Interviewer: The target is the transcription antitermination protein NusB from Deinococcus: MTRRREKASAPSNSRRAAREFAFRVLFESERGQVPLQEALNRARLNMAHGDDTYPELGDEAVDFARDLLGAQTARRAEVDSLLTRTIRGWTFEQMAQTDLNVLRLATAEMLRGEDPHPPIIESFVRVARKFGGEDSGRFVNGVLSGVSRTIEEQGALPLPGPDGSGDDA

The starting design is a 63-residue minibinder: MKKLTEKEGKKKAREIMKEILAKGVTTAAELMSLFSIYLDKTPDEDTRFALIRLALALLDEAQ

Structure prediction before any mutation:
């Protein structure tokens, strides 16, 4: 009983907590078979009621998570293209869904260019290890290191598909 | 979409999770694999969400 999670007295604005929250929302959307916005709404309501597995986040962390989820949706083709180039010899179907979700979120965040890559990678490797085990952590670490190198070598310019008109989705 | 109350969905999800754990799950990968199979057989939306939240909570405790 030493590993029980209890609700903190103050909401967190941690980037790490926001990244895990984004992962949980994405996981719930895909496995619950509902639109991402609905999953986000449900997660926020559960957090507000103090009910569940979600860490209590401050407004800035929730906004960060929402923006991250939006980015991975709006830039999915670019994100998946980078991942495919990096995971040579693997297909998305051979991968645990939790690993794929971590990879998509982390890649989307690195493409946003707002934070250094090492803290982003560290956060998402922790998520992968937590929800997929040690093998997932090692796999995700290797892939994200490769994605980071690819972004840096190609100049990291945001050349998404069409314009960035999906920033509010 | 079948209509169960949120409380009924939570109760059903706990029953399903007990079945999953009774199979001798020892790793996160095994849990997620069995969990996926049971989700595919669970049409009720509230039960699906409750089951997902139980799986997340279990993984939180296992680390």
């Amino acid at each position: 009983m030493t590993r029980r999670r209890e609700k903190a007295s103050a909401p967190s604005n941690s980037r790490r907590a926001a990244r895990e929250f984004a992962f949980r929302v994405l996981f719930e959307s895909e496995r619950g078979q509902v639109p991402l916005q609905e999953a986000l709404n449900r997660a926020r309501l559960n957090m507000a009621h103090g009910d569940d597995t979600y860490p209590e986040l401050g407004d800035e962390a929730v906004d960060f998570a929402r923006d991250l989820l939006g980015a991975q949706t709006a830039r999915r083709a670019e994100v998946d293209s980078l991942l495919t180039r990096t995971i040579r010899g693997w297909t998305f179907e051979q991968m645990a869904q939790t690993d794929l979700n971590v990879l998509r979120l982390a890649t989307a965040e690195m493409l946003r260019g707002e934070d250094p890559h090492p803290p982003i990678i560290e956060s998402f490797v922790r998520v992968a290890r937590k929800f997929g085990g040690e093998d997932s952590g090692r796999f995700v670490n290797g892939v994200l290191s490769g994605v980071s190198r690819t972004i840096e070598e190609q100049g990291a310019l945001p050349l998404p598909g069409p314009d960035g008109s999906g920033d509010d989705a | 979409m079948k209509k169960l109350t949120e409380k009924e969905g939570k109760k059903k999800a706990r029953e399903i999770m007990k079945e999953i754990l009774a199979k001798g799950v020892t790793t996160a990968a095994e849990l997620m694999s069995l969990f996926s199979i049971y989700l595919d057989k669970t049409p009720d939306e509230d039960t699906r969400f409750a089951l997902i939240r139980l799986a997340l909570a279990l993984l939180d405790e296992a680390q």

How does it sit on the target?

Designer: The predictions give it no reliable placement. All structures and binding changes here are computed, and none has been confirmed by measurement.

Interviewer: In which direction does R53W, in the binder's third helix, push predicted binding?

Designer: Arg53 has no contacts I can trust, and the predicted direction is downward. The tryptophan mutant has no settled position either, so contacts can't explain the drop. The start remains the current lead.

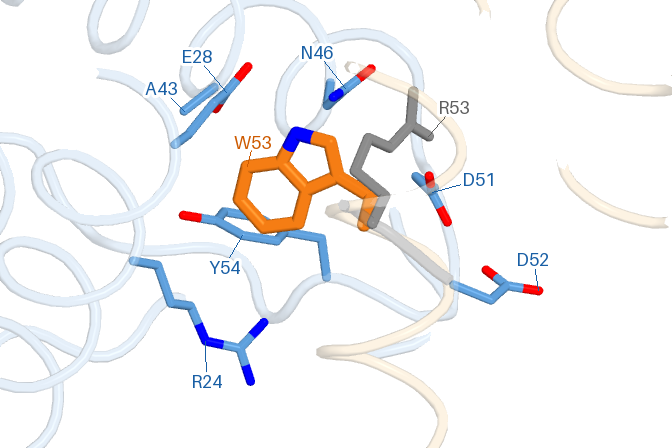
R53W near target Arg24, Glu28 and Asp51, with the old side chain gray, the new one orange and target residues blue. The close-ups each come from a single predicted structure, whose polar contacts are dashed; the discussion ignores those that don't recur across predictions.

Interviewer: Is A28F, in the second helix, predicted to bind more tightly than the current lead?

Designer: Ala28's partners are equally uncertain, and the mutant is predicted to bind less tightly. Its placement stays unresolved, so I can offer no structural reason. Alanine stays.

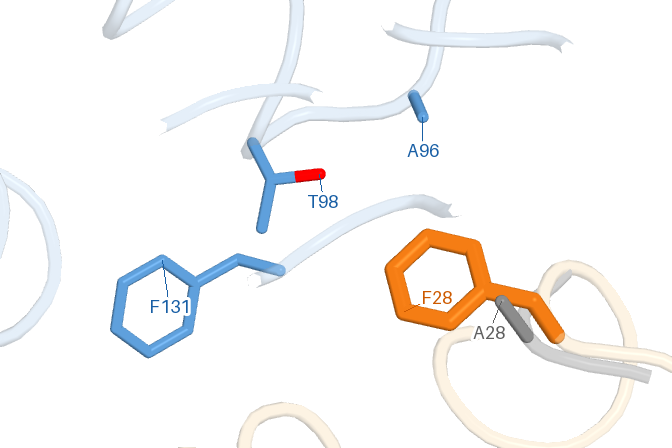
A28F near target Ala96, Thr98 and Phe131, with the old binder laid onto the new pose.

Interviewer: What would you expect L56F, in the third helix, to do to binding?

Designer: Leu56 can't be placed against the target with any certainty. I'd expect the swap to strengthen binding greatly. The binder now takes a defined position, with Phe56 nestled among target Arg24, Phe27, Glu28 and Phe131. Its broad ring probably anchors the helix against the two aromatic rings and the carbon stems of the charged residues. This mutant becomes the current lead.

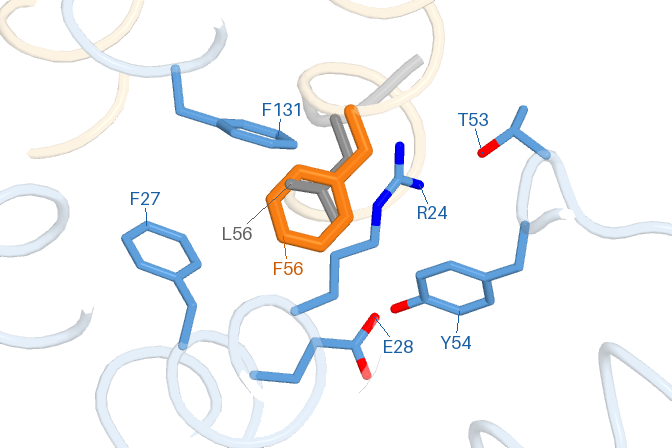
L56F among target Arg24, Phe27, Glu28 and Phe131.

Interviewer: Is it true that S36W would leave modelled binding unaffected?

Designer: Ser36, in the second helix, hydrogen-bonds to target Arg31 through both backbone and side chain. With the swap, predicted binding drops sharply. Tryptophan lies against target Phe27, Arg31, Gln97 and Thr98, and binder Glu45 gains contact with target Arg42, but the hydrogen bonds to Arg31 vanish. Extra surface apparently can't replace them, so serine stays.

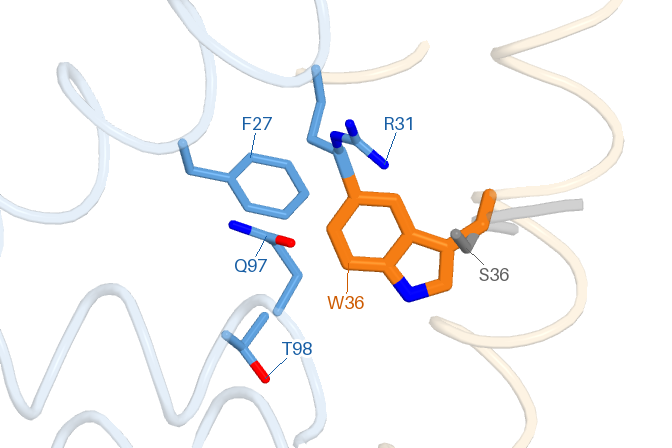
S36W beside target Phe27, Arg31, Gln97 and Thr98.

Interviewer: Which way is F49Y expected to push binding?

Designer: Phe49, in the third helix, rests against target Glu28 and Arg42. Predicted binding stays about where it is. Tyrosine keeps both contacts and adds a hydrogen bond to target Asn46, which may only repay the cost of taking its hydroxyl out of water. The current lead keeps phenylalanine.

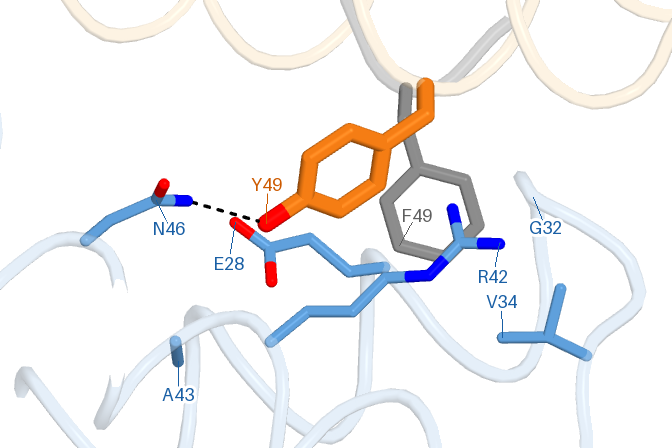
F49Y near target Glu28, Arg42 and Asn46.

Interviewer: Is D46N+L59I expected to bind more tightly than the current lead?

Designer: Both sit in the third helix, where Asp46 forms a salt bridge with target Arg42 and Leu59 touches target Phe131. The prediction is yes, more tightly. Binder Asn46 hydrogen-bonds to Arg42 instead, while Ile59 reaches target Lys130 as well as Phe131. The wider packing may help, but neither swap can be credited alone. Both are carried forward.

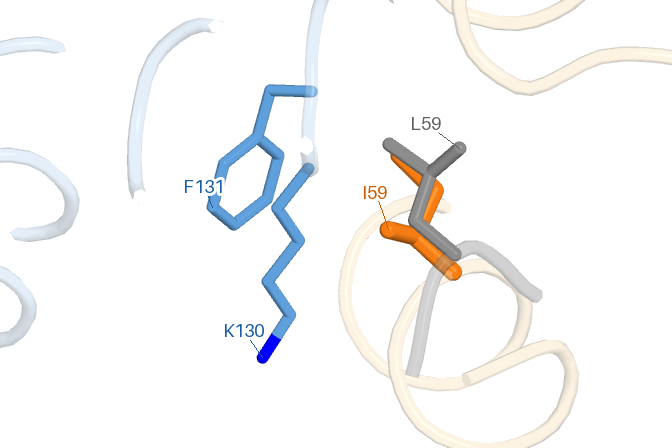
L59I beside target Lys130 and Phe131.

Interviewer: What would you expect from D60S?

Designer: Asp60, in the third helix, makes salt bridges to target Arg24 and Lys130 and a hydrogen bond to target Thr53, though it lies near the target's negative Glu20. The swap is expected to weaken binding. Serine manages just a hydrogen bond to Arg24, suggesting that aspartate's attractions outweigh the nearby repulsion. Asp60 stays.

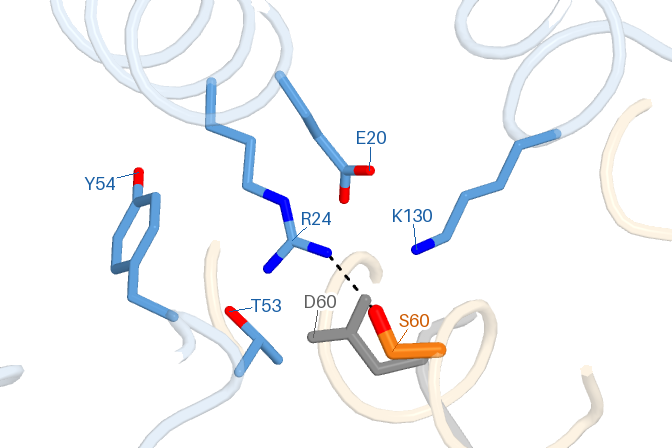
D60S near target Glu20, Arg24, Thr53 and Lys130.

Interviewer: Would R53L leave computed binding unaffected?

Designer: Arg53 now pairs with the charges of target Glu28 and Asp51 and leans on target Asn46. Yes, predicted binding is essentially unaffected. Leucine only grazes Glu28 and Asn46, so those salt bridges seem to add little net benefit, as is common where water competes for the charges. The swap isn't adopted.

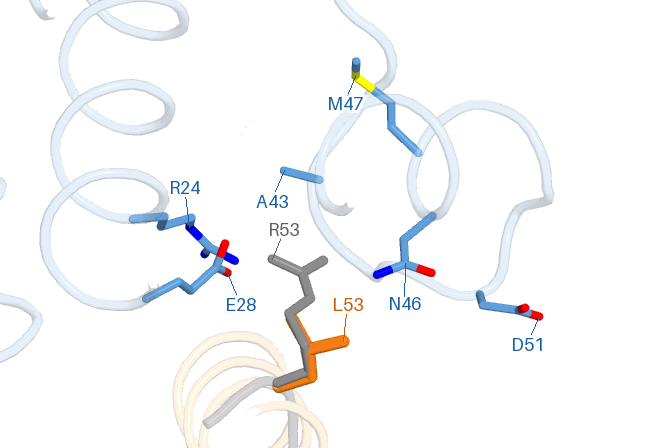
R53L near target Glu28, Asn46 and Asp51.

Interviewer: In which direction does F49K+R53Y move predicted binding?

Designer: Phe49 meets target Glu28 and Arg42, while Arg53 has the contacts just described. The computed direction is steeply downward. Lys49 puts a positive charge beside Arg42, and Tyr53 hydrogen-bonds to target Glu28 and Asn46. Binder Asn46 also loses its bond to Arg42, and binder Phe56 its contact with Glu28. Trading a ring for a repelling charge is a plausible cause, though the tyrosine may contribute. Neither swap is kept.

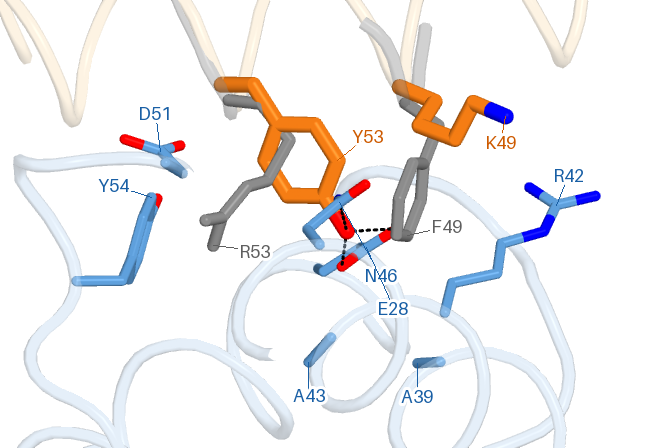
F49K+R53Y among target Glu28, Arg42, Asn46 and Asp51.

Interviewer: Is the D60A mutant predicted to hold the target more tightly?

Designer: This replaces the aspartate linking target Arg24, Lys130 and Thr53. The mutant is modelled as binding far less tightly. Alanine merely brushes Arg24 and can't offer even serine's hydrogen bond, which may explain the larger loss. The current lead is unchanged.

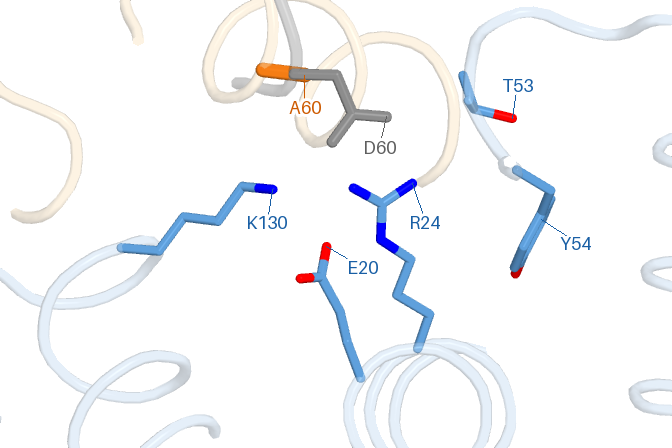
D60A near target Arg24, Thr53 and Lys130.

Interviewer: What is S36R expected to do to binding, if anything?

Designer: In the current lead, Ser36 holds target Arg31 through a backbone hydrogen bond. The swap is predicted to weaken binding. The new arginine lies against Arg31 without that bond, and the two positive charges probably repel. As with tryptophan, binder Glu45 gains contact with target Arg42, seemingly too little to compensate. Serine stays.

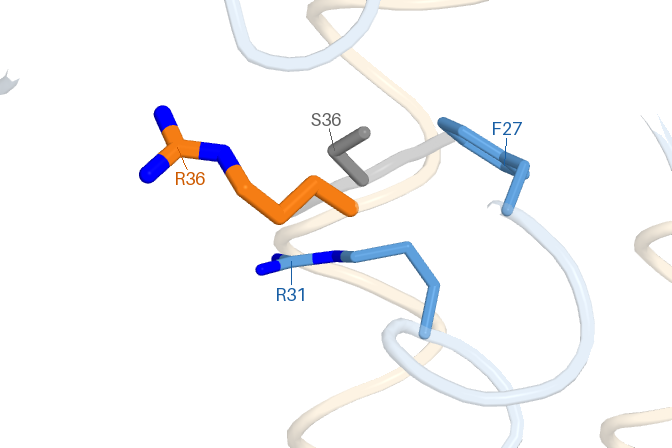
S36R beside target Phe27 and Arg31.

Interviewer: Is modelled binding unaffected by F56I+I59V?

Designer: Phe56 sits among target Arg24, Phe27, Glu28 and Phe131, and Ile59 against target Lys130 and Phe131. No, predicted binding falls a long way. Ile56 touches target Arg24, Thr53 and Phe131 but loses Phe27 and Glu28, while Val59 keeps both its partners. That points toward the missing ring, although the paired swaps leave the cause uncertain. Both are set aside.

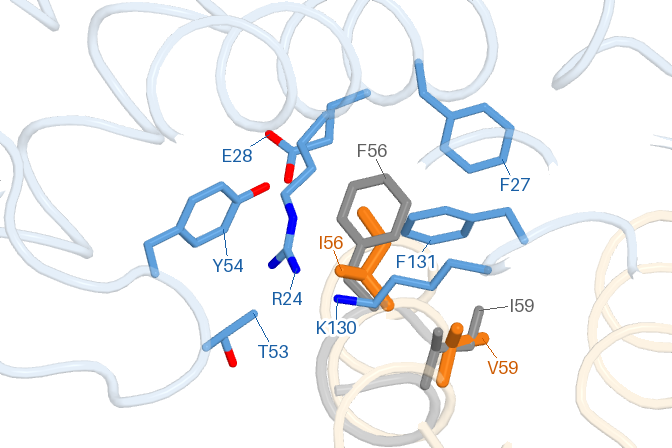
F56I+I59V among target Arg24, Phe27, Glu28, Lys130 and Phe131.

Interviewer: Where does M32I push predicted binding?

Designer: Met32, in the second helix, lies against target Phe27. Modelled binding stays roughly put. Isoleucine makes only glancing contact with target Phe27, Thr98 and Phe131, so methionine's particular fit seems dispensable. The current lead retains Met32.

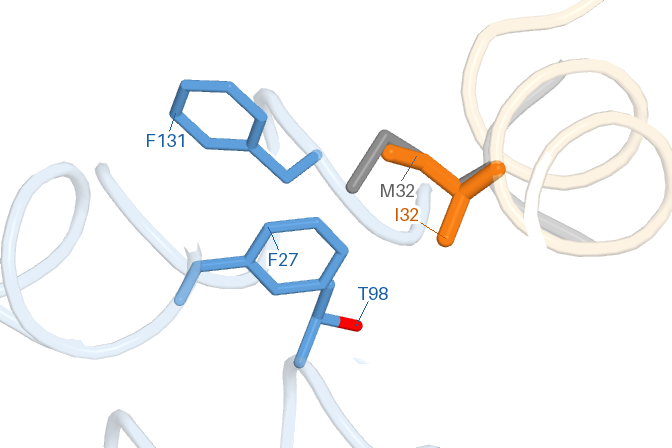
M32I near target Phe27, Thr98 and Phe131.

Interviewer: Is D60T computed to bind more tightly than the current lead?

Designer: Asp60 has its salt bridges to target Arg24 and Lys130 and its hydrogen bond to target Thr53. The prediction is no, less tightly. Threonine, like serine, only hydrogen-bonds to Arg24. A hydroxyl appears to be a partial substitute at best for the negative charge, so aspartate stays.

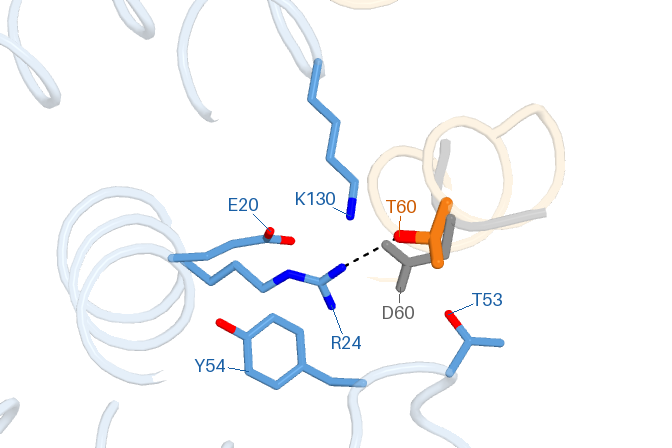
D60T near target Arg24, Thr53 and Lys130.

Interviewer: What would you expect N46E to do?

Designer: Binder Asn46 hydrogen-bonds to target Arg42, and I'd expect the swap to strengthen binding. Glutamate turns that contact into a salt bridge. The original aspartate made one too, and glutamate's longer reach may suit it better, but no mutant compares the two acids alone. Glu46 joins the current lead.

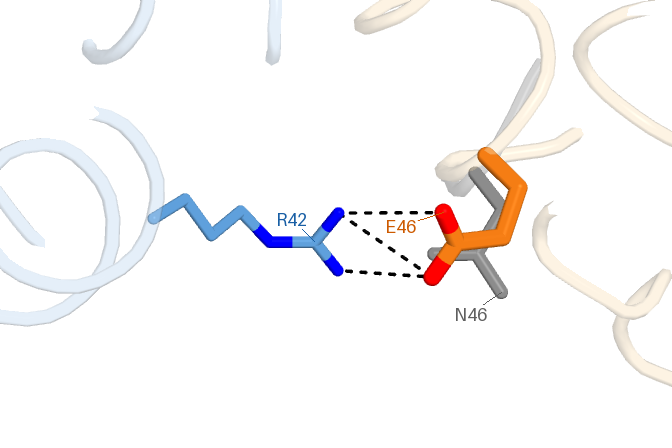
N46E beside target Arg42.

Interviewer: Is it true that F35L would make no difference?

Designer: Phe35, in the second helix, contacts target Phe27. No, predicted binding rises. Leucine touches the same ring, while binder Arg53 loses its salt bridge to target Glu28. These contacts don't explain the gain, though a smaller side chain might settle more easily. Leu35 is carried forward.

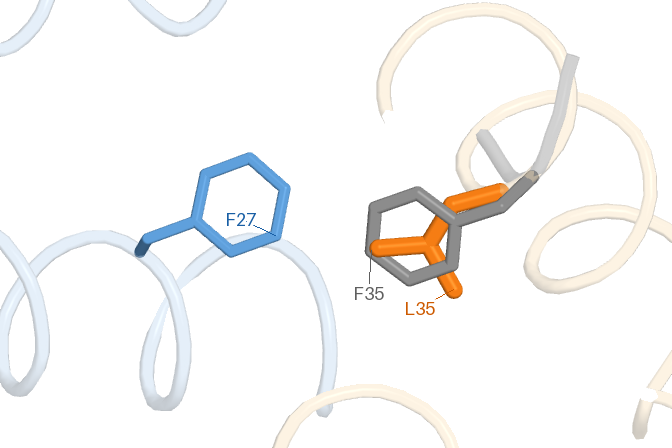
F35L beside target Phe27.

Interviewer: In which direction is S36N expected to push binding?

Designer: Ser36 has its backbone hydrogen bond to target Arg31, and predicted binding hardly moves. Asparagine preserves that bond and adds another to Arg31 through its side chain. Keeping the backbone bond may be what separates it from tryptophan and arginine. With no clear gain, serine stays.

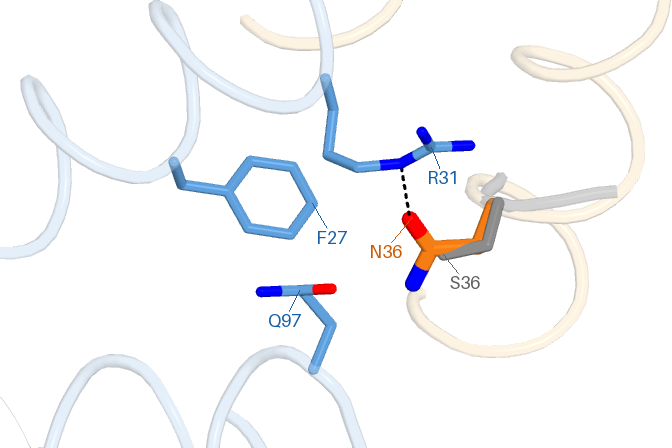
S36N near target Phe27, Arg31 and Gln97.

Interviewer: Which design comes out best overall?

Designer: The one carrying F35L+D46E+L56F+L59I relative to the start: MKKLTEKEGKKKAREIMKEILAKGVTTAAELMSLLSIYLDKTPDEETRFALIRLAFALIDEAQ

It is predicted to bind far better than the start, with a confidently modelled interface built on its second and third helices.

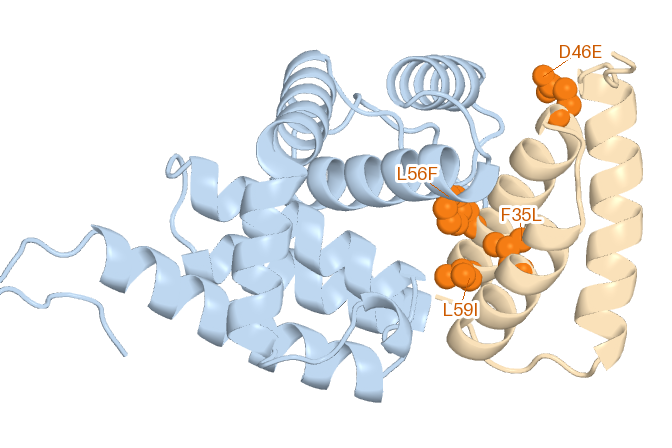
The whole final complex, with the target pale blue, the binder pale orange and the side chains of F35L+D46E+L56F+L59I as orange spheres.

Interviewer: So what does this target want from a binder?

Designer: The predictions favor a hydrophobic center over target Phe27 and Phe131, above all an aromatic ring at binder position 56. Around it sit binder Leu35, preferred to phenylalanine, and Ile59, whose benefit is never isolated. Binder Ile52 packs there too but is untested.

They also favor acids facing the target's positive residues: binder Asp60 between target Arg24 and Lys130, and binder Glu46 opposite target Arg42. Binder position 36 suits a small polar residue that preserves the backbone bond to target Arg31. Position 49 accepts phenylalanine or tyrosine, while 32 tolerates isoleucine and 53 leucine.

The predictions argue against removing the charge at binder position 60 or putting a large side chain at 36. Less certainly, because those swaps come in pairs, they disfavor lysine at 49 and losing the ring at 56.